# Antibody variants against YolD-like protein

The target is YolD-like protein: MARNQRLVTDLDFQEAVEKQAAVRVFKDDHMVDSNAVVLRYSEKTVVVQTRVSDLTYYDRETCEFFEMKK

The starting antibody Fv, with each chain numbered sequentially: VH: QVQLQQSGPRLVRPSQTLSLTCAISGDSVTNTLSYWSWIRQSPSRGLEWLGRTWYRSSWKDDYAVSVKSRITVNPDTSRNQFTLQLNSVTPEDTALYYCARLNPYSIDEEKYRSYWGQGTLVTVSS VL: QSALTQPASVSGSPGQSITISCTGTSSVNIGIYLASWYQQHPDKAPKVLLYENSLRFSGVSSRFSGSKSGNTASLTISGLQAEDQADYHCSSVDGSYKLVFGGGTKLTVL

Structure prediction before any mutation:
């Protein structure tokens, strides 16, 4: 898997939403999601769309987010 | 405490350009986490978002499809303000115009909090 | 033809509860992008009350609550008071993050 840029700051997530970036999501060094589209964010939460009607709310403190190159 | 102060003419003739200005205090027009919008309101159409500009390494914009061919939203960094230009107006452009800071991308309360100018009622009439 | 459909008016008596609906059209998916609610008194700019369907801004009374079912968001105002008489606008975004508003609902407290 290509190593992509890690999203960390509010600006990182704000840019990801603006460009509808797809991300991989890791928790405890395990990938829990791939090709998930960043929809919106807060200090504590990143909301992603994994399918047309499916949302997942990830804890920003315990998860890591990596932008996928497309 | 972000405040937005509007100025501009209240009467515009058909076919002319509507120009309004929004002066910003308590924030910078170049703040990379802020988005600067124009919205109008009329009895027949309610609230209508017209467009936004924001800074991301360069100035970006996004406009409502209904006005995209006629609208420009311009930042002015030296005066810390942004302007609306709406070309070729008709009586259907008569509305109460607001400038606003609106961030639809974050769900943090403080980032999502909207700030609005006082409104300018613009009449387009011969 | 707003991208979000609201009733034009609703009314209620002091102390009662009312609900205002907001339904997305084909271009606006409230199930994904969720809804916000604005209150607007005469001659004033809109003020946001709720976002993410149900999160209240600090200082907004718990009498205001929000919910969602499918592509319809609802604002419920319980214990109606005279100062609740205002216009209420729902808002969301389309898939390109263009901001959209419903047509607005005039609430009358009788």
């Amino acid at each position: 898997m290509a190593r992509n840029q890690r999203l960390v700051t509010d600006l990182d997530f704000q840019e990801a939403v603006e460009k509808q970036a797809a991300v991989r999501v890791f928790k405890d060094d395990h990938m829990v999601d791939s090709n998930a589209v960043v929809l919106r964010y807060s200090e504590k939460t990143v909301v992603v769309q994994t399918r047309v009607s499916d949302l997942t709310y990830y804890d920003r403190e315990t998860c890591e987010f990596f932008e996928m190159k497309k | 405490q972000v405040q937005l102060q509007q100025s501009g003419p209240r009467l515009v003739r058909p076919s002319q350009t509507l120009s309004l200005t929004c002066a910003i205090s308590g924030d910078s027009v170049t703040n990379t986490l802020s988005y600067w919008s124009w919205i109008r309101q009329s009895p027949s159409r309610g609230l209508e978002w017209l467009g936004r500009t924001w800074y991301r390494s360069s100035w970006k914009d996004d406009y409502a499809v209904s006005v995209k061919s006629r609208i420009t939203v311009n930042p002015d960094t030296s005066r810390n303000q942004f302007t609306l230009q709406l070309n070729s107006v008709t009586p259907e452009d008569t509305a109460l115009y607001y400038c606003a800071r609106l961030n639809p991308y974050s769900i943090d309360e403080e980032k999502y909090r909207s700030y609005w100018g006082q409104g300018t009622l613009v009449t387009v009439s011969s | 033809q707003s991208a979000l459909t609201q009733p034009a008016s609703v009314s209620g008596s002091p102390g009662q509860s009312i609900t205002i609906s907001c339904t997305g059209t084909s271009s606006v998916n409230i199930g994904i992008y969720l809804a916000s609610w604005y209150q607007q008194h005469p001659d004033k700019a809109p003020k946001v009350l709720l976002y993410e369907n149900s999160l209240r801004f600090s200082g907004v009374s718990s009498r205001f609550s929000g919910s969602k079912s499918g592509n319809t968001a609802s604002l419920t105002i319980s214990g109606l008071q005279a100062e609740d008489q205002a216009d209420y606008h729902c808002s969301s975004v389309d898939g390109s993050y263009k901001l959209v508003f419903g047509g607005g609902t005039k609430l009358t407290v009788l």

All structures and outcomes here are computed by a prediction model rather than measured, and real binding may differ.

## Heavy Ile107 to Trp

What does replacing heavy Ile107 with Trp do? The design ranks worse than the start, which remains the running best. In CDR-H3, Ile rests against target Arg40 and Ser42 and makes a backbone-to-backbone hydrogen bond with Tyr41. Trp keeps these contacts and reaches target Val47 and Tyr57, while light Glu52 loses its hydrogen bond to that tyrosine. Despite its reach, the double ring may be too bulky to fit comfortably.

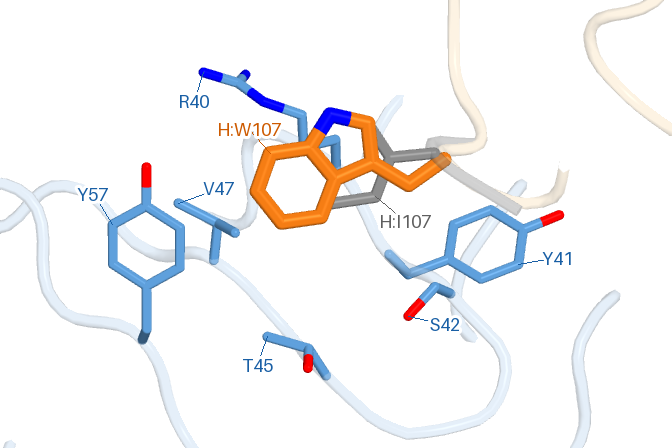
Heavy Ile107 to Trp, with the old side chain in gray, the new one in orange and target residues, including Arg40, Val47 and Tyr57, in blue. Only one of the repeated predictions is pictured each time, with dashes for its possible hydrogen bonds; the discussion ignores those that don't recur across predictions.

## Light Leu55 to Met

Does changing light Leu55 to Met matter? The replacement is predicted to be tolerated, ranking about level with the running best, and is not kept. Neither side chain makes a consistent target contact from this CDR-L2 position, which probably explains the indifference.

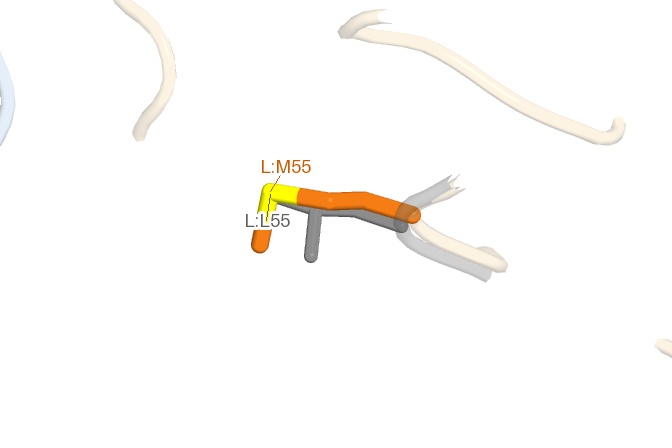
Light Leu55 to Met, with no target residue near enough to show.

## Heavy Leu33 to Gly

How does heavy Leu33 to Gly fare? It comes out behind in the prediction, so Leu stays. This CDR-H1 leucine lies against Asp10, Leu11 and Gln14 on the target's helix, whereas Gly only grazes Gln14. Removing the side chain probably uncovers that surface and may also loosen the loop.

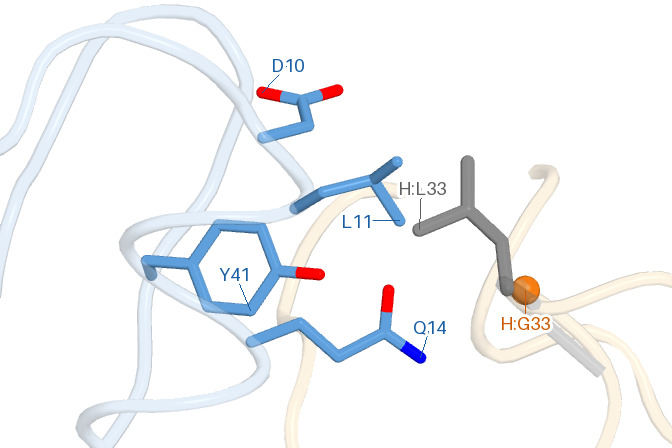
Heavy Leu33 to Gly beside target Asp10, Leu11 and Gln14.

## Heavy Ile107 to Val

What if heavy Ile107 becomes Val? This is predicted to weaken binding and is set aside. Val still meets target Arg40 and Ser42 and keeps the backbone bond to Tyr41, so the contacts alone do not explain the result. Being a carbon smaller, it may fill the space less fully.

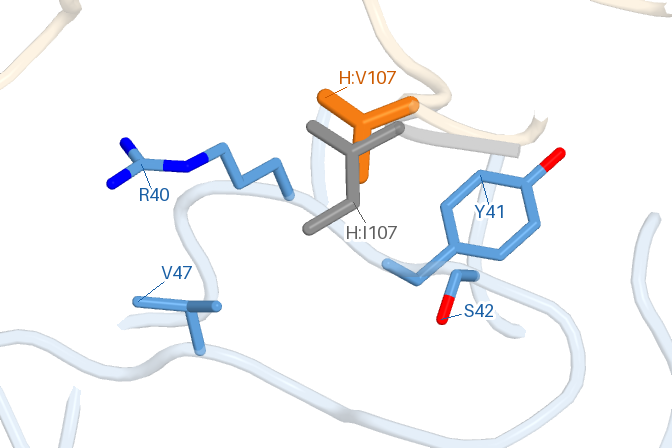
Heavy Ile107 to Val near target Arg40, Tyr41 and Ser42.

## Heavy Arg56 to Lys and heavy Tyr105 to Arg

What comes of pairing heavy Arg56 to Lys with heavy Tyr105 to Arg? The variant ranks far worse, and neither replacement is kept. In CDR-H2, Arg56 lies along target Leu11 and Glu15 and forms a salt bridge with Glu18. In CDR-H3, Tyr105 covers target Val17 and Glu18 and pairs its backbone with that of Tyr41.

The model cannot place the variant reliably, so its contacts are unknown. Lys has less hydrogen-bonding capacity than Arg, and a new charge may sit poorly beside target Val17, but this trial cannot separate the effects.

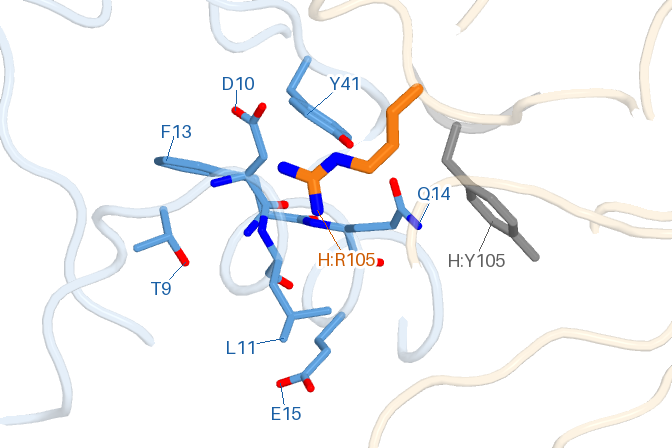
Heavy Tyr105 to Arg, with the variant overlaid on the earlier design's pose, showing target residues including Asp10, Gln14 and Tyr41.

## Light Gly31 to Met

Does light Gly31 to Met move the ranking? It comes out about even, leaving the running best unchanged. In CDR-L1, Gly only brushes target Leu55, and Met brushes both Ser53 and Leu55. Such glancing contact apparently buries too little surface to matter.

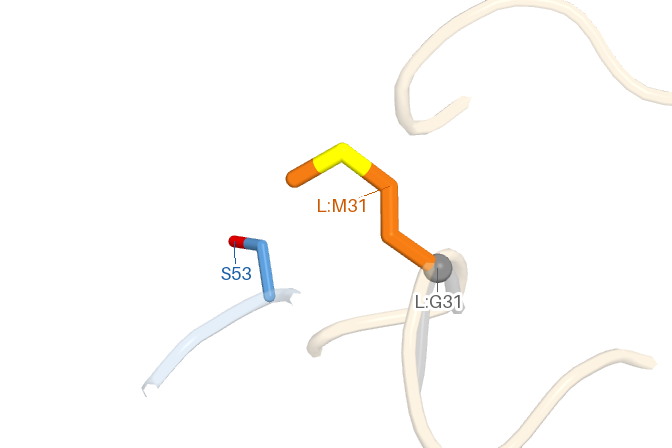
Light Gly31 to Met next to target Ser53.

## Heavy Ile107 to Phe

How does Phe compare with heavy Ile107? It ranks better and becomes the running best. Phe retains the contacts with target Arg40 and Ser42 and the backbone bond, and also settles against Tyr41, Thr45 and Val47. A single flat ring seems to suit this strand surface, covering more than Ile or Val without the bulk of Trp. The bond from light Glu52 to target Tyr57 disappears here too, so its loss alone is unlikely to explain Trp's result.

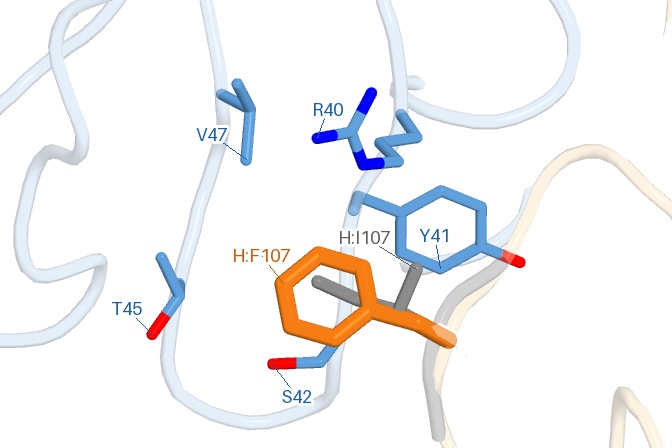
Heavy Ile107 to Phe among target Arg40, Tyr41, Ser42, Thr45 and Val47.

## Heavy Tyr35 to Ser and heavy Arg56 to Lys

What happens when heavy Tyr35 to Ser accompanies heavy Arg56 to Lys? The pair is predicted to be severely damaging and is dropped. In the running best, Tyr35 of CDR-H1 hydrogen-bonds to target Gln14 and Glu18, while heavy Arg56 forms salt bridges with target Glu15 and Glu18. The variant has no dependable placement on the target. Both replacements could disturb this polar network, and this trial alone singles out neither.

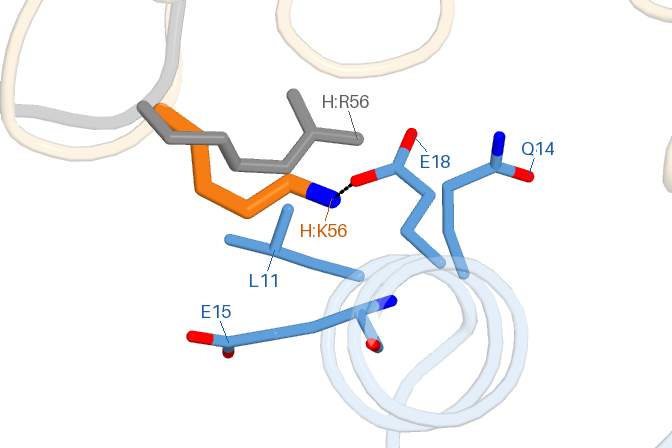
Heavy Arg56 to Lys with target Leu11, Gln14, Glu15 and Glu18.

## Light Tyr33 to Glu

What is the effect of light Tyr33 to Glu? It is predicted to diminish binding sharply, so Tyr stays. This CDR-L1 tyrosine only skims target Leu39 and Arg40, and Glu skims just Arg40. Those faint contacts do not explain so large a drop. The ring may support neighbouring loops, or the charge may be costly to shield from water.

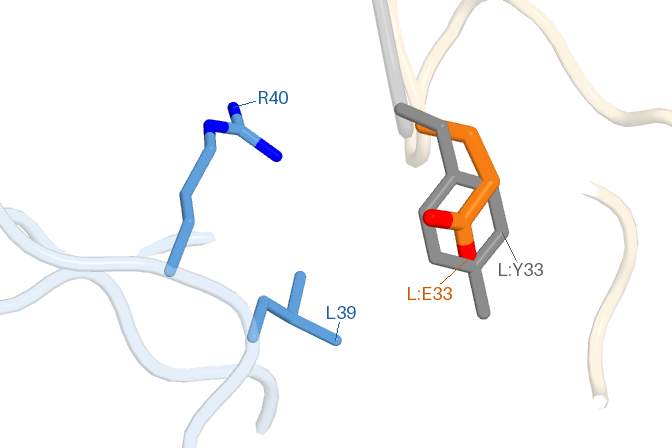
Light Tyr33 to Glu near target Leu39 and Arg40.

## Heavy Tyr35 to Ser

What does heavy Tyr35 to Ser do by itself? It ranks about the same as the running best and is not adopted. Ser gives up the hydrogen bonds and close contact with target Gln14 and Glu18. Perhaps in compensation, heavy Tyr105 now meets target Gln14, and light Ile32 meets target Leu39 and Gln49. This points to heavy Arg56 to Lys as the trouble in the earlier pairing, either alone or combined with the loss of Tyr.

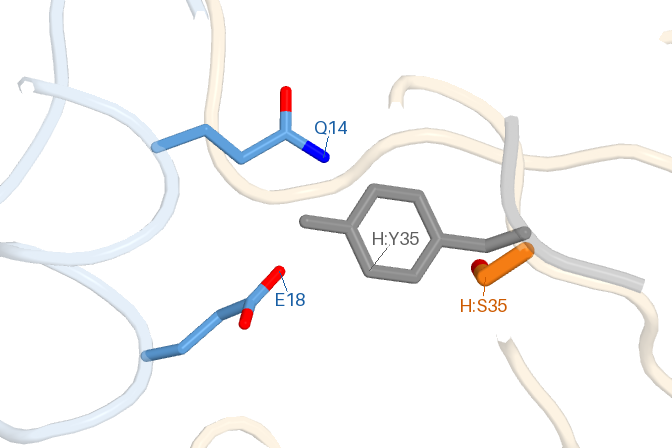
Heavy Tyr35 to Ser with target Gln14 and Glu18.

## Heavy Ser34 to Tyr

Where does heavy Ser34 to Tyr land? It comes out far ahead in the prediction and is carried forward. Ser has no lasting target contact from this CDR-H1 position, and Tyr makes only a faint one with Gln14. Heavy Tyr105 also gains contact with target Gln14. These small shifts do not account for the size of the gain, though the ring might brace the loops facing the helix.

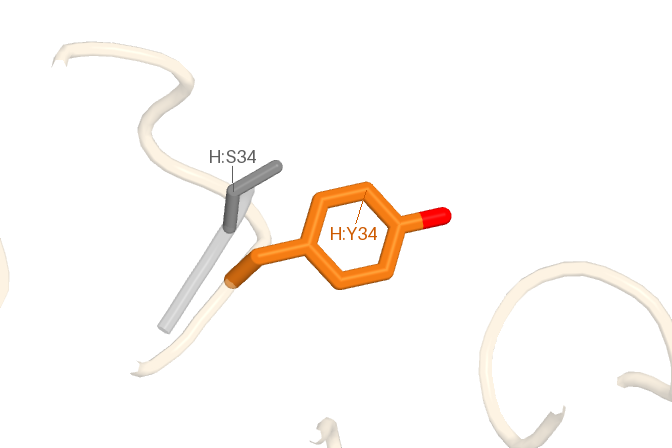
Heavy Ser34 to Tyr, with no target residue close enough to appear.

## Heavy Tyr35 to Phe

How does the design respond to heavy Tyr35 to Phe? The replacement is predicted to be tolerated, with no clear gain, and the running best stands. Without its hydroxyl, the ring loses the hydrogen bonds to target Gln14 and Glu18 and only grazes Gln14. Heavy Thr32 loses contact with target Leu11, and heavy Arg56 loses its salt bridge to target Glu15, while light Glu52 regains its bond to target Tyr57. As with Ser, the tyrosine's hydrogen bonds appear dispensable.

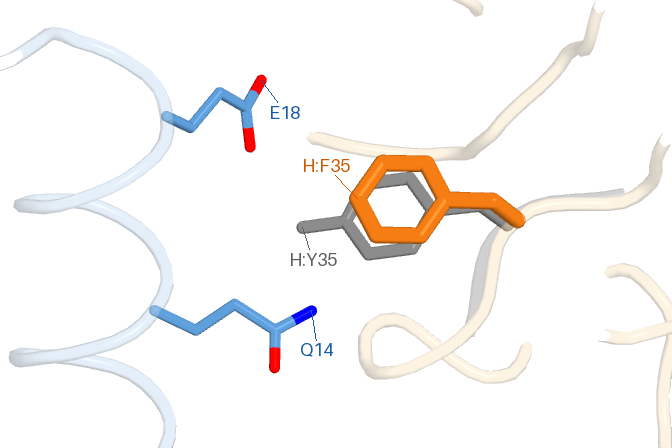
Heavy Tyr35 to Phe beside target Gln14 and Glu18.

## Heavy Phe107 to Gln

What follows from turning heavy Phe107 into Gln? The design ranks far worse, so Phe remains. Gln keeps the backbone bond to target Tyr41 but rests only against Arg40, giving up the ring's contacts with Tyr41, Ser42, Thr45 and Val47. Heavy Ser106 also loses its hydrogen bond to target Tyr41, and light Glu52 its salt bridge to target Arg40. A flexible polar side chain seems unable to cover this patch or steady the surrounding contacts.

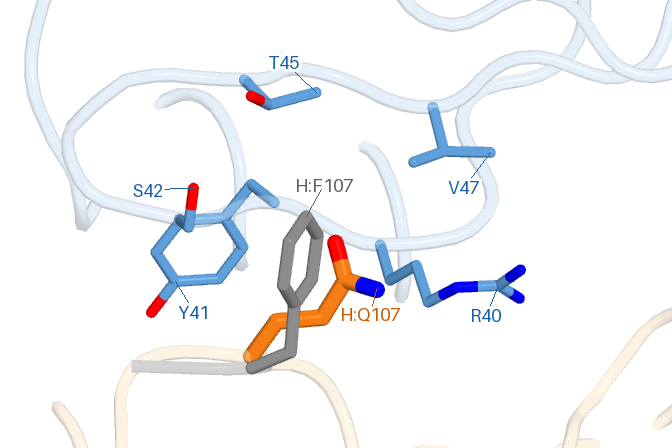
Heavy Phe107 to Gln among target Arg40, Tyr41, Ser42, Thr45 and Val47.

## Heavy Asp108 to Thr

How does heavy Asp108 to Thr rank? It is predicted to weaken binding greatly and is discarded. In CDR-H3, Asp sits near the like charges of target Asp10 and Glu43, yet fits against Ser42 and Glu43 and hydrogen-bonds to the latter's backbone. Thr removes the charge and keeps the bond and contact with target Glu43, but loses Ser42. That loss, or a change in loop shape from the branched side chain, may outweigh any relief from repulsion.

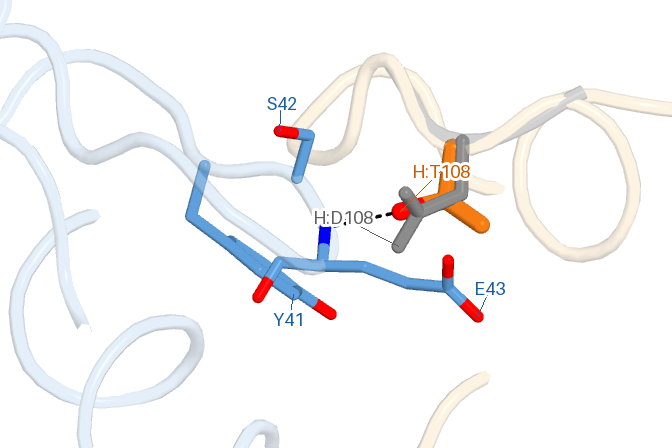
Heavy Asp108 to Thr near target Tyr41, Ser42 and Glu43.

## Heavy Tyr105 to Ile and light Leu34 to Trp

What do heavy Tyr105 to Ile and light Leu34 to Trp do together? They are predicted to boost binding, and both enter the running best. Ile keeps the contacts with target Gln14 and Val17 and the backbone bond, while trading contact with Glu18 for Tyr41. In CDR-L1, Trp lies against target Arg40 as Leu does, and the backbone of light Tyr33 gains a hydrogen bond to that arginine. Ile may suit the hydrophobic surface between helix and strand, and aromatic rings often pair well with arginine, but neither replacement can be credited separately.

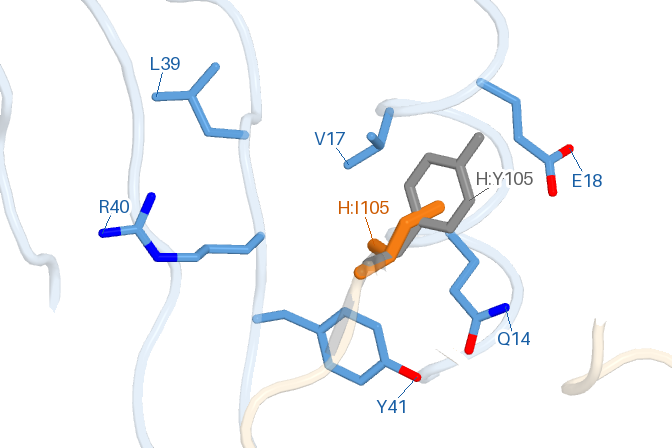
Heavy Tyr105 to Ile with target residues including Gln14, Val17, Glu18 and Tyr41.

## Heavy Tyr34, Ile105 and Phe107 with light Trp34

The overall best design combines heavy Ser34 to Tyr, Tyr105 to Ile and Ile107 to Phe with light Leu34 to Trp. It ranks far better than the start, and its interface is predicted with confidence.

Its sequence is: VH: QVQLQQSGPRLVRPSQTLSLTCAISGDSVTNTLYYWSWIRQSPSRGLEWLGRTWYRSSWKDDYAVSVKSRITVNPDTSRNQFTLQLNSVTPEDTALYYCARLNPISFDEEKYRSYWGQGTLVTVSS VL: QSALTQPASVSGSPGQSITISCTGTSSVNIGIYWASWYQQHPDKAPKVLLYENSLRFSGVSSRFSGSKSGNTASLTISGLQAEDQADYHCSSVDGSYKLVFGGGTKLTVL

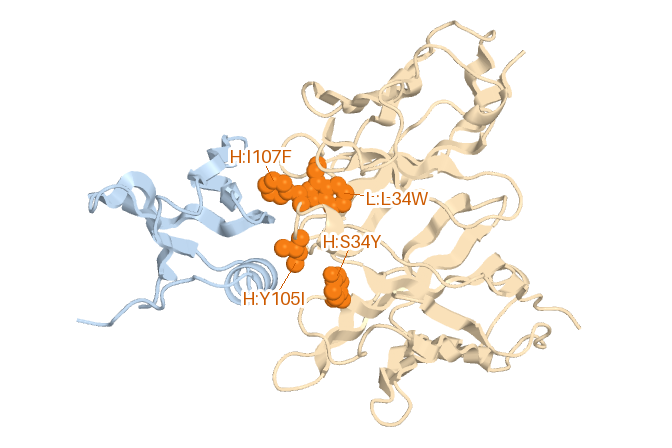
The final complex, with the target in pale blue, the binder in pale orange and side chains that differ from the start as orange spheres.

## What this target wants from a binder

The predictions favor a CDR-H3 whose backbone pairs with target Tyr41 through heavy positions 105 and 107. At heavy 107 they prefer Phe, spread toward target Thr45 and Val47, and at heavy 108 they prefer Asp despite the acids nearby. Ile at heavy 105 is favored jointly with Trp at light 34, which joins light Glu52 around target Arg40.

Along the target's helix, the predictions favor Leu at heavy 33, Tyr at heavy 34 and probably Arg at heavy 56, facing target Glu15 and Glu18. Heavy 35 accepts Ser or Phe, and light 31 and 55 accept Met.

The choices to avoid, on these predictions, are Val, Trp and especially Gln at heavy 107, Gly at heavy 33, Thr at heavy 108 and Glu in place of light Tyr33. Lys at heavy 56 and Arg at heavy 105 are also suspect, though they appear only in paired replacements.